A tryptophan on a helix near the C-terminus is the most distinctive residue of the site examined here, on a bacterial VRR-NUC domain-containing protein. The binder was a 113-residue nanobody, numbered sequentially rather than by an antibody scheme. All structures and outcomes were computed, and no affinity measurement supports them.

Target sequence: MPKKKKPLIPLLPEVMDFRLANDERLEKKIQSDIMKYLKSVPYSSFAKIAQGPWSKDGVSDIVGCFYGRSVVMEVKRKTTEPTALQATYLNDNVKARGFSAVVRSVPDAKEVIRRIWFQIRNEI

Starting nanobody: QVQLVESGGGLVQPGRSLRLSCAASGYTFSDAPMAWYRQAPGKQRELVASIAEFGLIAYADSVKGRFTISRDNGKNTVYLQMNSLKPEDTAVYYCNVPAENYWGQGTQVTVSS

Backbone model:
Amino acid sequence: MPKKKKPLIPLLPEVMDFRLANDERLEKKIQSDIMKYLKSVPYSSFAKIAQGPWSKDGVSDIVGCFYGRSVVMEVKRKTTEPTALQATYLNDNVKARGFSAVVRSVPDAKEVIRRIWFQIRNEI
Amino acid sequence: QVQLVESGGGLVQPGRSLRLSCAASGYTFSDAPMAWYRQAPGKQRELVASIAEFGLIAYADSVKGRFTISRDNGKNTVYLQMNSLKPEDTAVYYCNVPAENYWGQGTQVTVSS
Repeated sequence: MPKKKKPLIPLLPEVMDFRLANDERLEKKIQSDIMKYLKSVPYSSFAKIAQGPWSKDGVSDIVGCFYGRSVVMEVKRKTTEPTALQATYLNDNVKARGFSAVVRSVPDAKEVIRRIWFQIRNEI
Repeated sequence: QVQLVESGGGLVQPGRSLRLSCAASGYTFSDAPMAWYRQAPGKQRELVASIAEFGLIAYADSVKGRFTISRDNGKNTVYLQMNSLKPEDTAVYYCNVPAENYWGQGTQVTVSS
């Protein structure tokens, strides 16, 4: 029995979605370099999420916190978009007052962290 | 070729101050995060202070309130002002560009009565 194609779910405006660089490498390579950058970010803790049978569907590739705020990032290549389940996860996190992003390069991840910092620095 | 040169280390008595410098050549600091690490004999290297390209500064808990990181982009130099030094601050201090994994040779700081 064929699976129903889920409708495209638009990202909420609060979800950061950047294309600041043209990185044409495999998604796995982009993800690895983003993780390397994120390890340099002070007051943060990030992990790559391995998908398994007990994982919530659509969980972002990278999950962590920055100054105690939830931050999730879906890693995509330049020409791809989050699936409906991935978009739902990103949207749910911003509804819960976390930060969500789609990132396609290290410069995108840097911009995400920069924008979060300038948003929260007067609250902490 | 990128070179990071630390200076300003030395032997000082507890309670005194030192100011470390890290000058770069072949690399422009203004777009880059910078960090100071230290390594005491027999211990793992630990982060002391960092300054992000966008201005976020972080300190290890053990140095908060005593150490101050700053940068002078006109001199392409990062500083670590170390006040109220304690014997446990004894270490080799390294500057580092975390994103590029560039390291200097280090400068020895010894705090002893």

On the target, W117 shares its helix with K110, I113, R114 and F118. A second helix supplies K36, Y37 and S40, a strand supplies F66, and loops supply V41, P42, Y43 and Y67. Each variant was built on, and compared with, the parent sequence, meaning the best design up to that point.

## Variant 1: Y59P

For Y59P, the predicted call was better. This CDR2 position only grazed target Y43, whether as tyrosine or as proline, so the contacts did not explain the gain. Proline may have helped by restricting the local backbone. The mutation was carried forward.

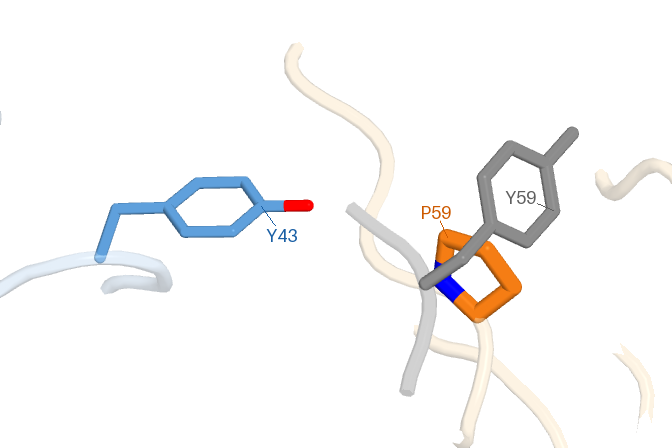
Y59P beside target Y43, with the old side chain in gray, the new one in orange and target residues in blue. These views use one predicted model apiece and draw its polar contacts as dashes; the description keeps to bonds found in a majority of the models.

## Variant 2: F54M

Under F54M, the interface was predicted to become much weaker. In the parent, F54 of CDR2 lay against target I113, R114 and W117, whereas the methionine variant could not be placed with confidence. Methionine is hydrophobic but flexible, and probably could not replace a flat, rigid ring against this helix. F54 was retained.

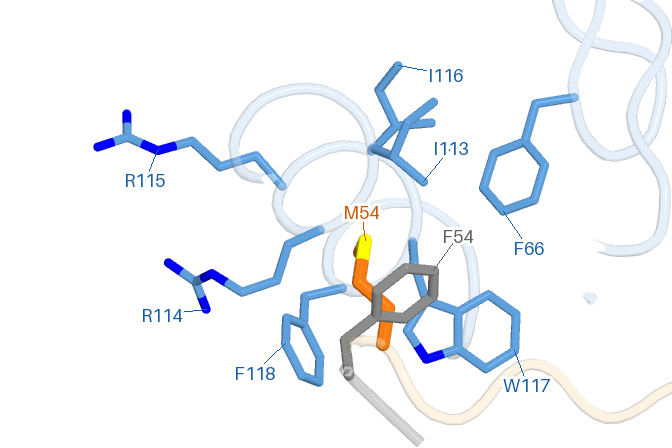
F54M, laid onto the parent's pose, with target residues including I113, R114, W117 and F118.

## Variant 3: S50V/L56W/A58F/P59W

With the parent sequence as the baseline, S50V/L56W/A58F/P59W sharply lowered predicted affinity. In the parent's CDR2, L56 had packed against target P42, Y43, F66, Y67 and W117, and A58 against P42 and Y43, while S50 brushed P42 and P59 brushed Y43. The variant had no reliable binding pose. Three new aromatic side chains may have overfilled the interface, but no single mutation could be blamed, and none was kept.

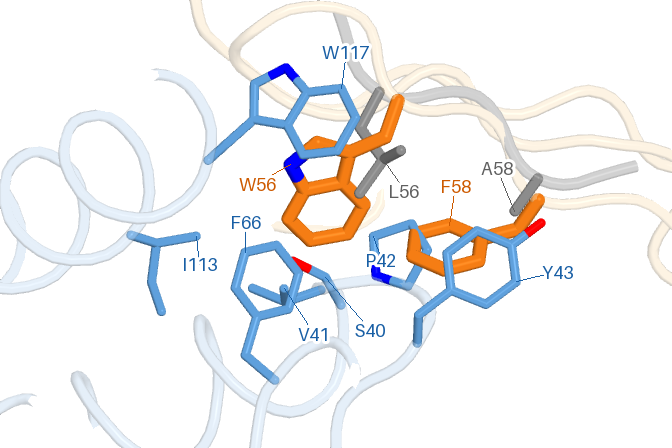
L56W and A58F, laid onto the parent's pose, with target residues including P42, Y43, F66 and W117.

## Variant 4: S50N

The predicted call for S50N was no difference. Serine had lightly touched target P42, and asparagine lightly touched both S40 and P42. Elsewhere, binder P98 in CDR3 came to rest on target S40. Position 50 appeared peripheral enough to accept either small polar residue, and the parent was unchanged.

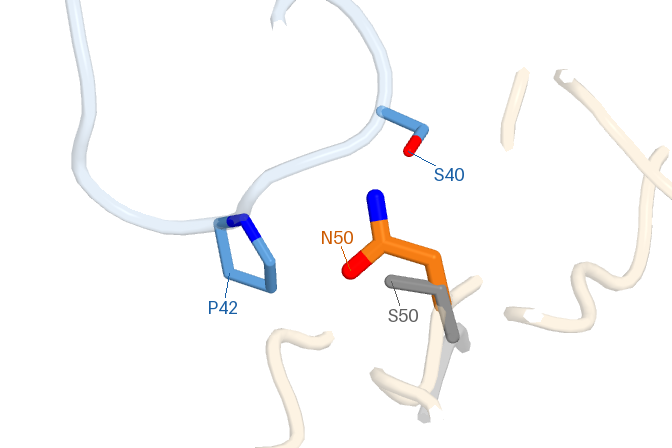
S50N near target S40 and P42.

## Variant 5: L56M

Under L56M, the modelled interface became weaker. Leucine had sat among target P42, Y43, F66, Y67 and W117, and with methionine the pose became uncertain. Both residues are nonpolar, which suggested that this aromatic patch preferred the compact, branched shape of leucine. L56 stayed.

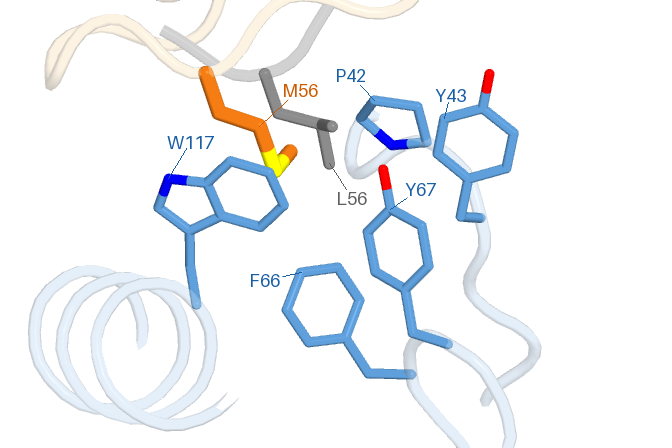
L56M with target P42, Y43, F66, Y67 and W117.

## Variant 6: F29L/A32S/E53D/I57T

Relative to the parent sequence, F29L/A32S/E53D/I57T greatly raised predicted affinity. CDR1 positions 29 and 32 had no persistent target contact before or after. In CDR2, D53 preserved the hydrogen bond and packing that E53 had made with target Y37, and T57, like I57, only skimmed Y43.

The contacts changed at other positions. Binder P33 gained packing on target Y37, A52 on P42 and F54 on V41, while L56 lost its packing on P42. The shorter acid may have drawn the loops closer to the target, but the four mutations were not tested separately. All four entered the parent sequence.

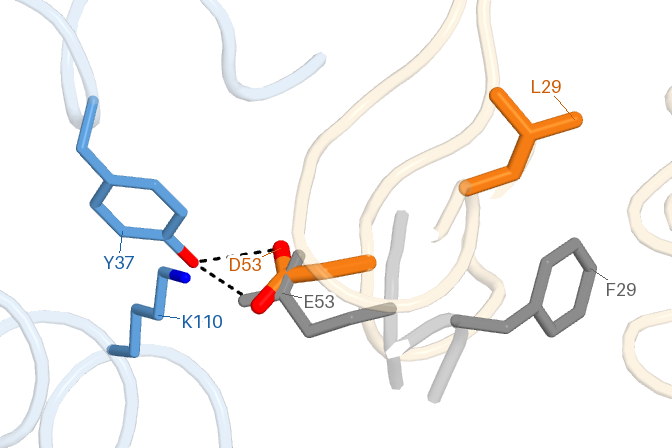
E53D and F29L, with target Y37 and K110.

## Variant 7: M34V

M34V received a predicted call of better. Neither methionine nor valine at this CDR1 position made lasting contact with the target, so the effect was presumably indirect. This side chain usually points into the nanobody core, where valine might have steadied the neighboring P33. V34 was carried forward.

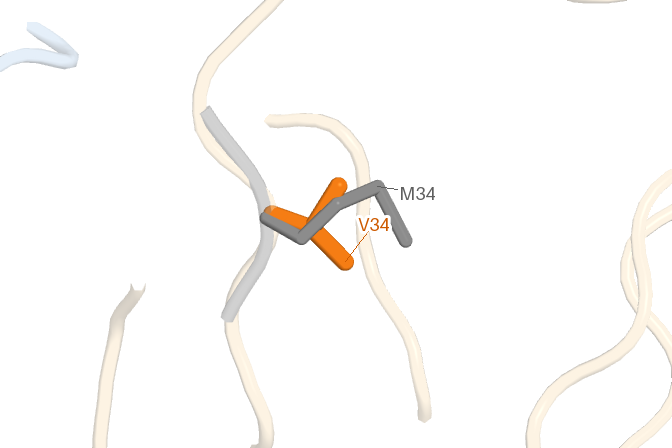
M34V, with no target residue close enough to be drawn.

## Variant 8: F54Y

Under F54Y, the interface was computed to be far weaker. Phenylalanine had contacted target V41, F66, I113, R114 and W117. Tyrosine kept the last three and reached F118, but left V41 and F66. Binder D53 also lost its hydrogen bond and packing with target Y37, and P33 lost V41. The added hydroxyl probably fitted poorly among the nonpolar residues, displacing the ring and its neighbors. The mutation was discarded.

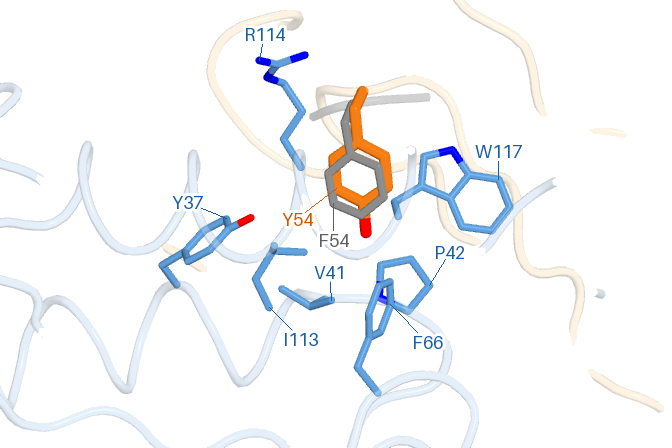
F54Y with target residues including V41, F66, I113, R114 and W117.

## Variant 9: D53W

Against the parent baseline, D53W markedly lowered predicted affinity. Aspartate had hydrogen-bonded to target Y37 and packed against it, whereas tryptophan yielded no dependable pose. Both acids tried here could accept a hydrogen bond and suited the nearby basic K110 and R114 of the target. The bulky indole probably offered neither advantage, and D53 was kept.

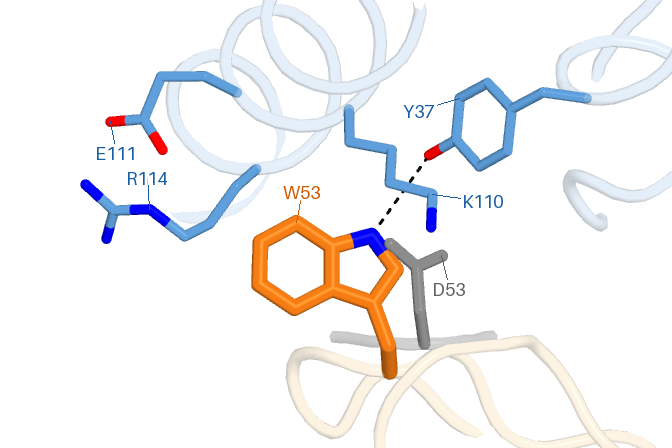
D53W with target Y37, K110, E111 and R114.

## Variant 10: F54E

For F54E, the predicted call was much worse. The ring that had bridged target V41, F66, I113, R114 and W117 was gone, and no convincing pose remained. Although glutamate could in principle pair with R114, burying a charge in this largely nonpolar pocket was probably costly. The parent kept its phenylalanine.

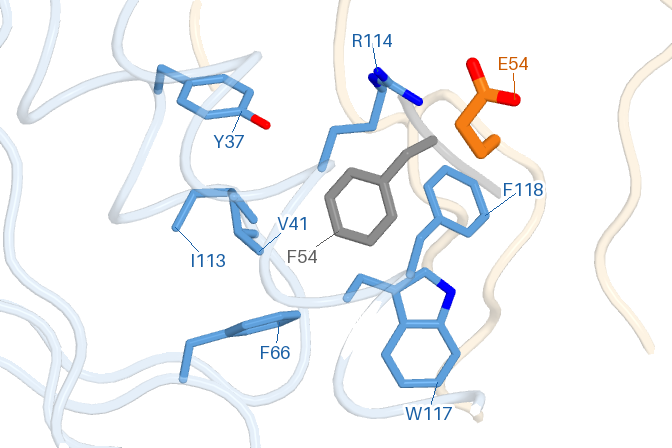
F54E, laid onto the parent's pose, with target residues including V41, F66, I113, R114 and W117.

## Variant 11: A99Y

Under A99Y, the predicted interface weakened substantially. Alanine in CDR3 had made only glancing contact with target K36, Y37 and S40. Tyrosine packed on target D33, K36, Y37 and V106, and formed a backbone hydrogen bond with K36. Meanwhile, binder P33 lost target V41 and L56 regained P42. The added contacts did not account for the decline, though the ring may have levered the nanobody into a poorer fit. A99 remained.

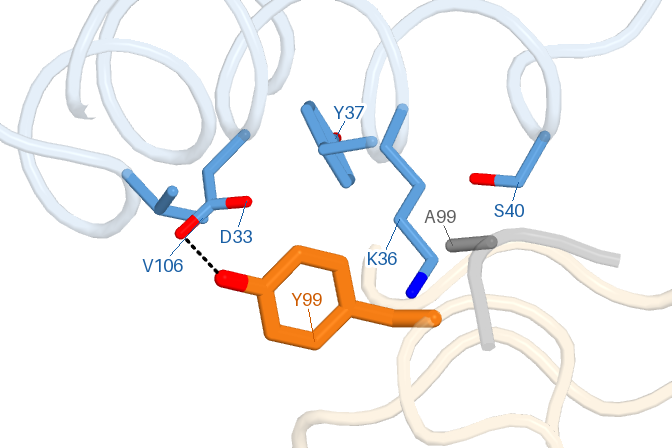
A99Y with target D33, K36, Y37, S40 and V106.

## Variant 12: A58I

Compared with the parent sequence, A58I strongly reduced predicted affinity. Isoleucine packed on target P42 and Y43, as alanine had, and binder F54 and L56 both gained contact with P42. However, binder P33 lost its packing on target Y37, S40 and V41. The larger side chain seemed to act as a wedge that tilted CDR1 away, and it was not adopted.

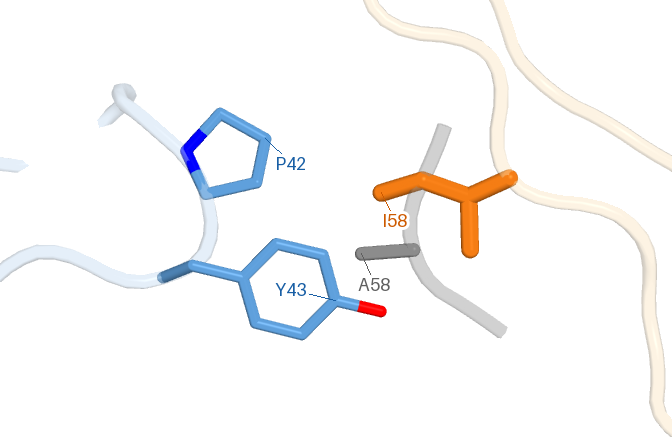
A58I against target P42 and Y43.

## Variant 13: A52S

The computed call for A52S was far worse. Alanine in CDR2 had packed against target P42, which serine scarcely reached. Binder P33 and F54 both lost target V41, and L56 lost Y67, although D53 gained K110 and L56 gained P42. A hydroxyl was probably a poor match for the nonpolar proline ring and unsettled the surrounding packing. A52 was retained.

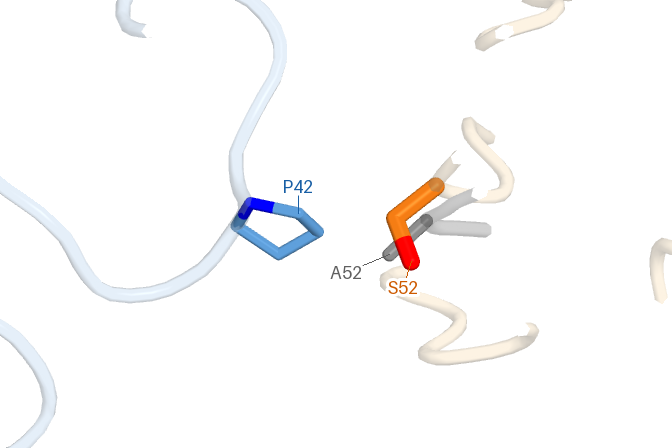
A52S beside target P42.

## Variant 14: S32I

Under S32I, the modelled interface became neither stronger nor weaker. Serine in CDR1 had brushed target S40, and isoleucine brushed K110 instead, consistent with a tolerant position at the rim. Binder P33 lost target V41 here too, suggesting that this loss alone did not explain the declines in other variants. The parent was unchanged.

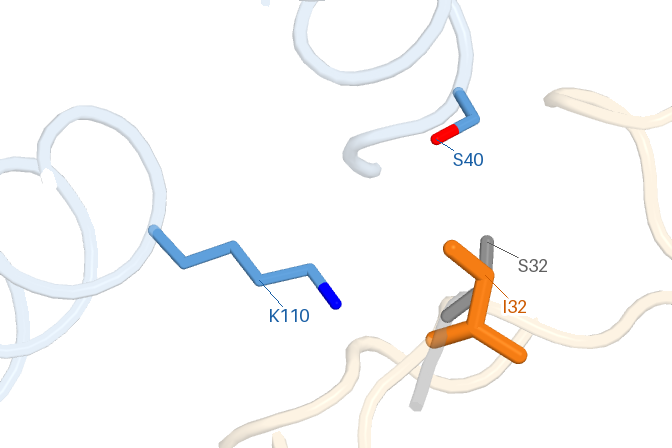
S32I with target S40 and K110.

## Variant 15: P33Y

With the parent sequence as the reference, P33Y steeply lowered predicted affinity. Proline in CDR1 had nestled against target Y37, S40 and V41. Tyrosine retained only S40, while binder L56 regained target P42. The compact proline ring probably fitted the end of this helix in a way that a long aromatic side chain could not. P33 was kept.

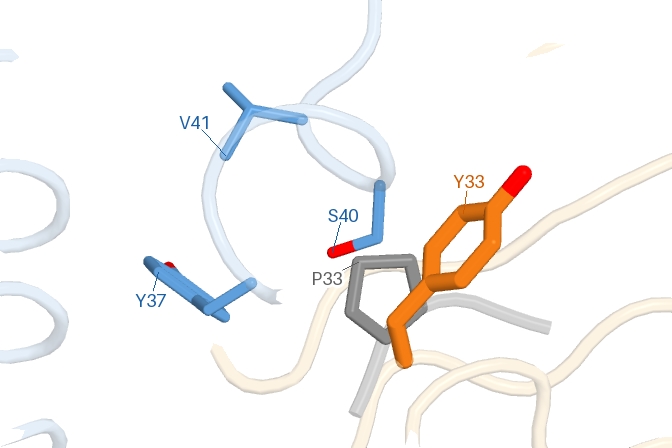
P33Y with target Y37, S40 and V41.

## Variant 16: F54M/L56W/P59W/P98H

For F54M/L56W/P59W/P98H, the predicted call was much worse. In the parent, F54 had filled its pocket, L56 had packed on target Y43, F66, Y67 and W117, P59 had grazed Y43, and P98 had rested on S40. The variant could not be positioned reliably. F54M alone had been damaging in an earlier parent and may have sufficed here, but the contributions could not be separated. None was carried forward.

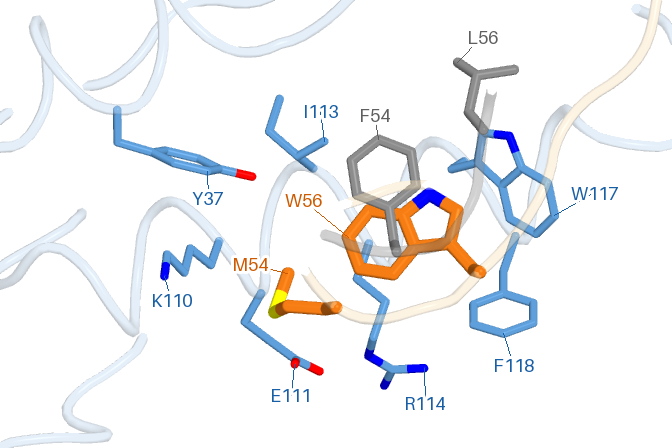
F54M and L56W, laid onto the parent's pose, with target residues including I113, R114, W117 and F118.

## Final design and target preferences

The best design was variant 7, which carried F29L/A32S/M34V/E53D/I57T/Y59P. It was predicted to bind far better than the starting nanobody, with a confidently modelled interface.

Final nanobody: QVQLVESGGGLVQPGRSLRLSCAASGYTLSDSPVAWYRQAPGKQRELVASIADFGLTAPADSVKGRFTISRDNGKNTVYLQMNSLKPEDTAVYYCNVPAENYWGQGTQVTVSS

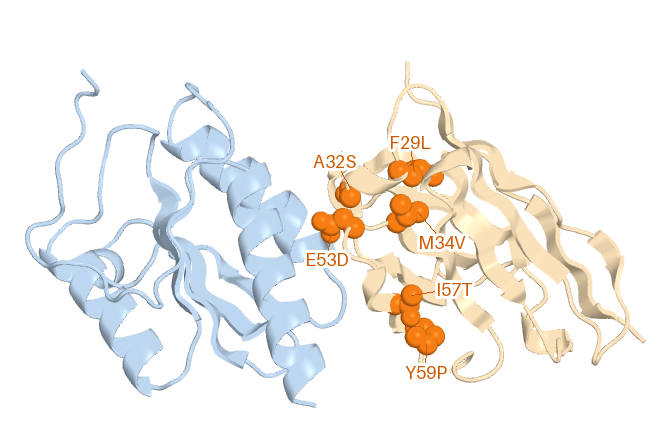
The final complex, with the target in pale blue, the binder in pale orange and side chains that differ from the start as orange spheres.

The predictions favored an interface built around CDR2, with two hydrophobic side chains meeting target W117. Binder position 54 called for phenylalanine, which also packed on V41, F66, I113 and R114. Position 56 preferred leucine, against Y43, F66, Y67 and W117. Around them, the models favored alanines at binder positions 52 and 58 against target P42, an acid at 53 hydrogen-bonded to target Y37, and proline at 33 against target Y37, S40 and V41. Binder P98 on target S40 and a backbone hydrogen bond between binder D31 and target K110 completed the interface, though neither was tested in isolation.

Valine at 34 and proline at 59 were favored despite little or no target contact, and positions 32 and 50 tolerated some change. The predictions argued against methionine at 54 or 56, added polarity at 52 or 54, and bulky replacements at 33, 53, 58 or 99, even where a larger side chain touched more of the target.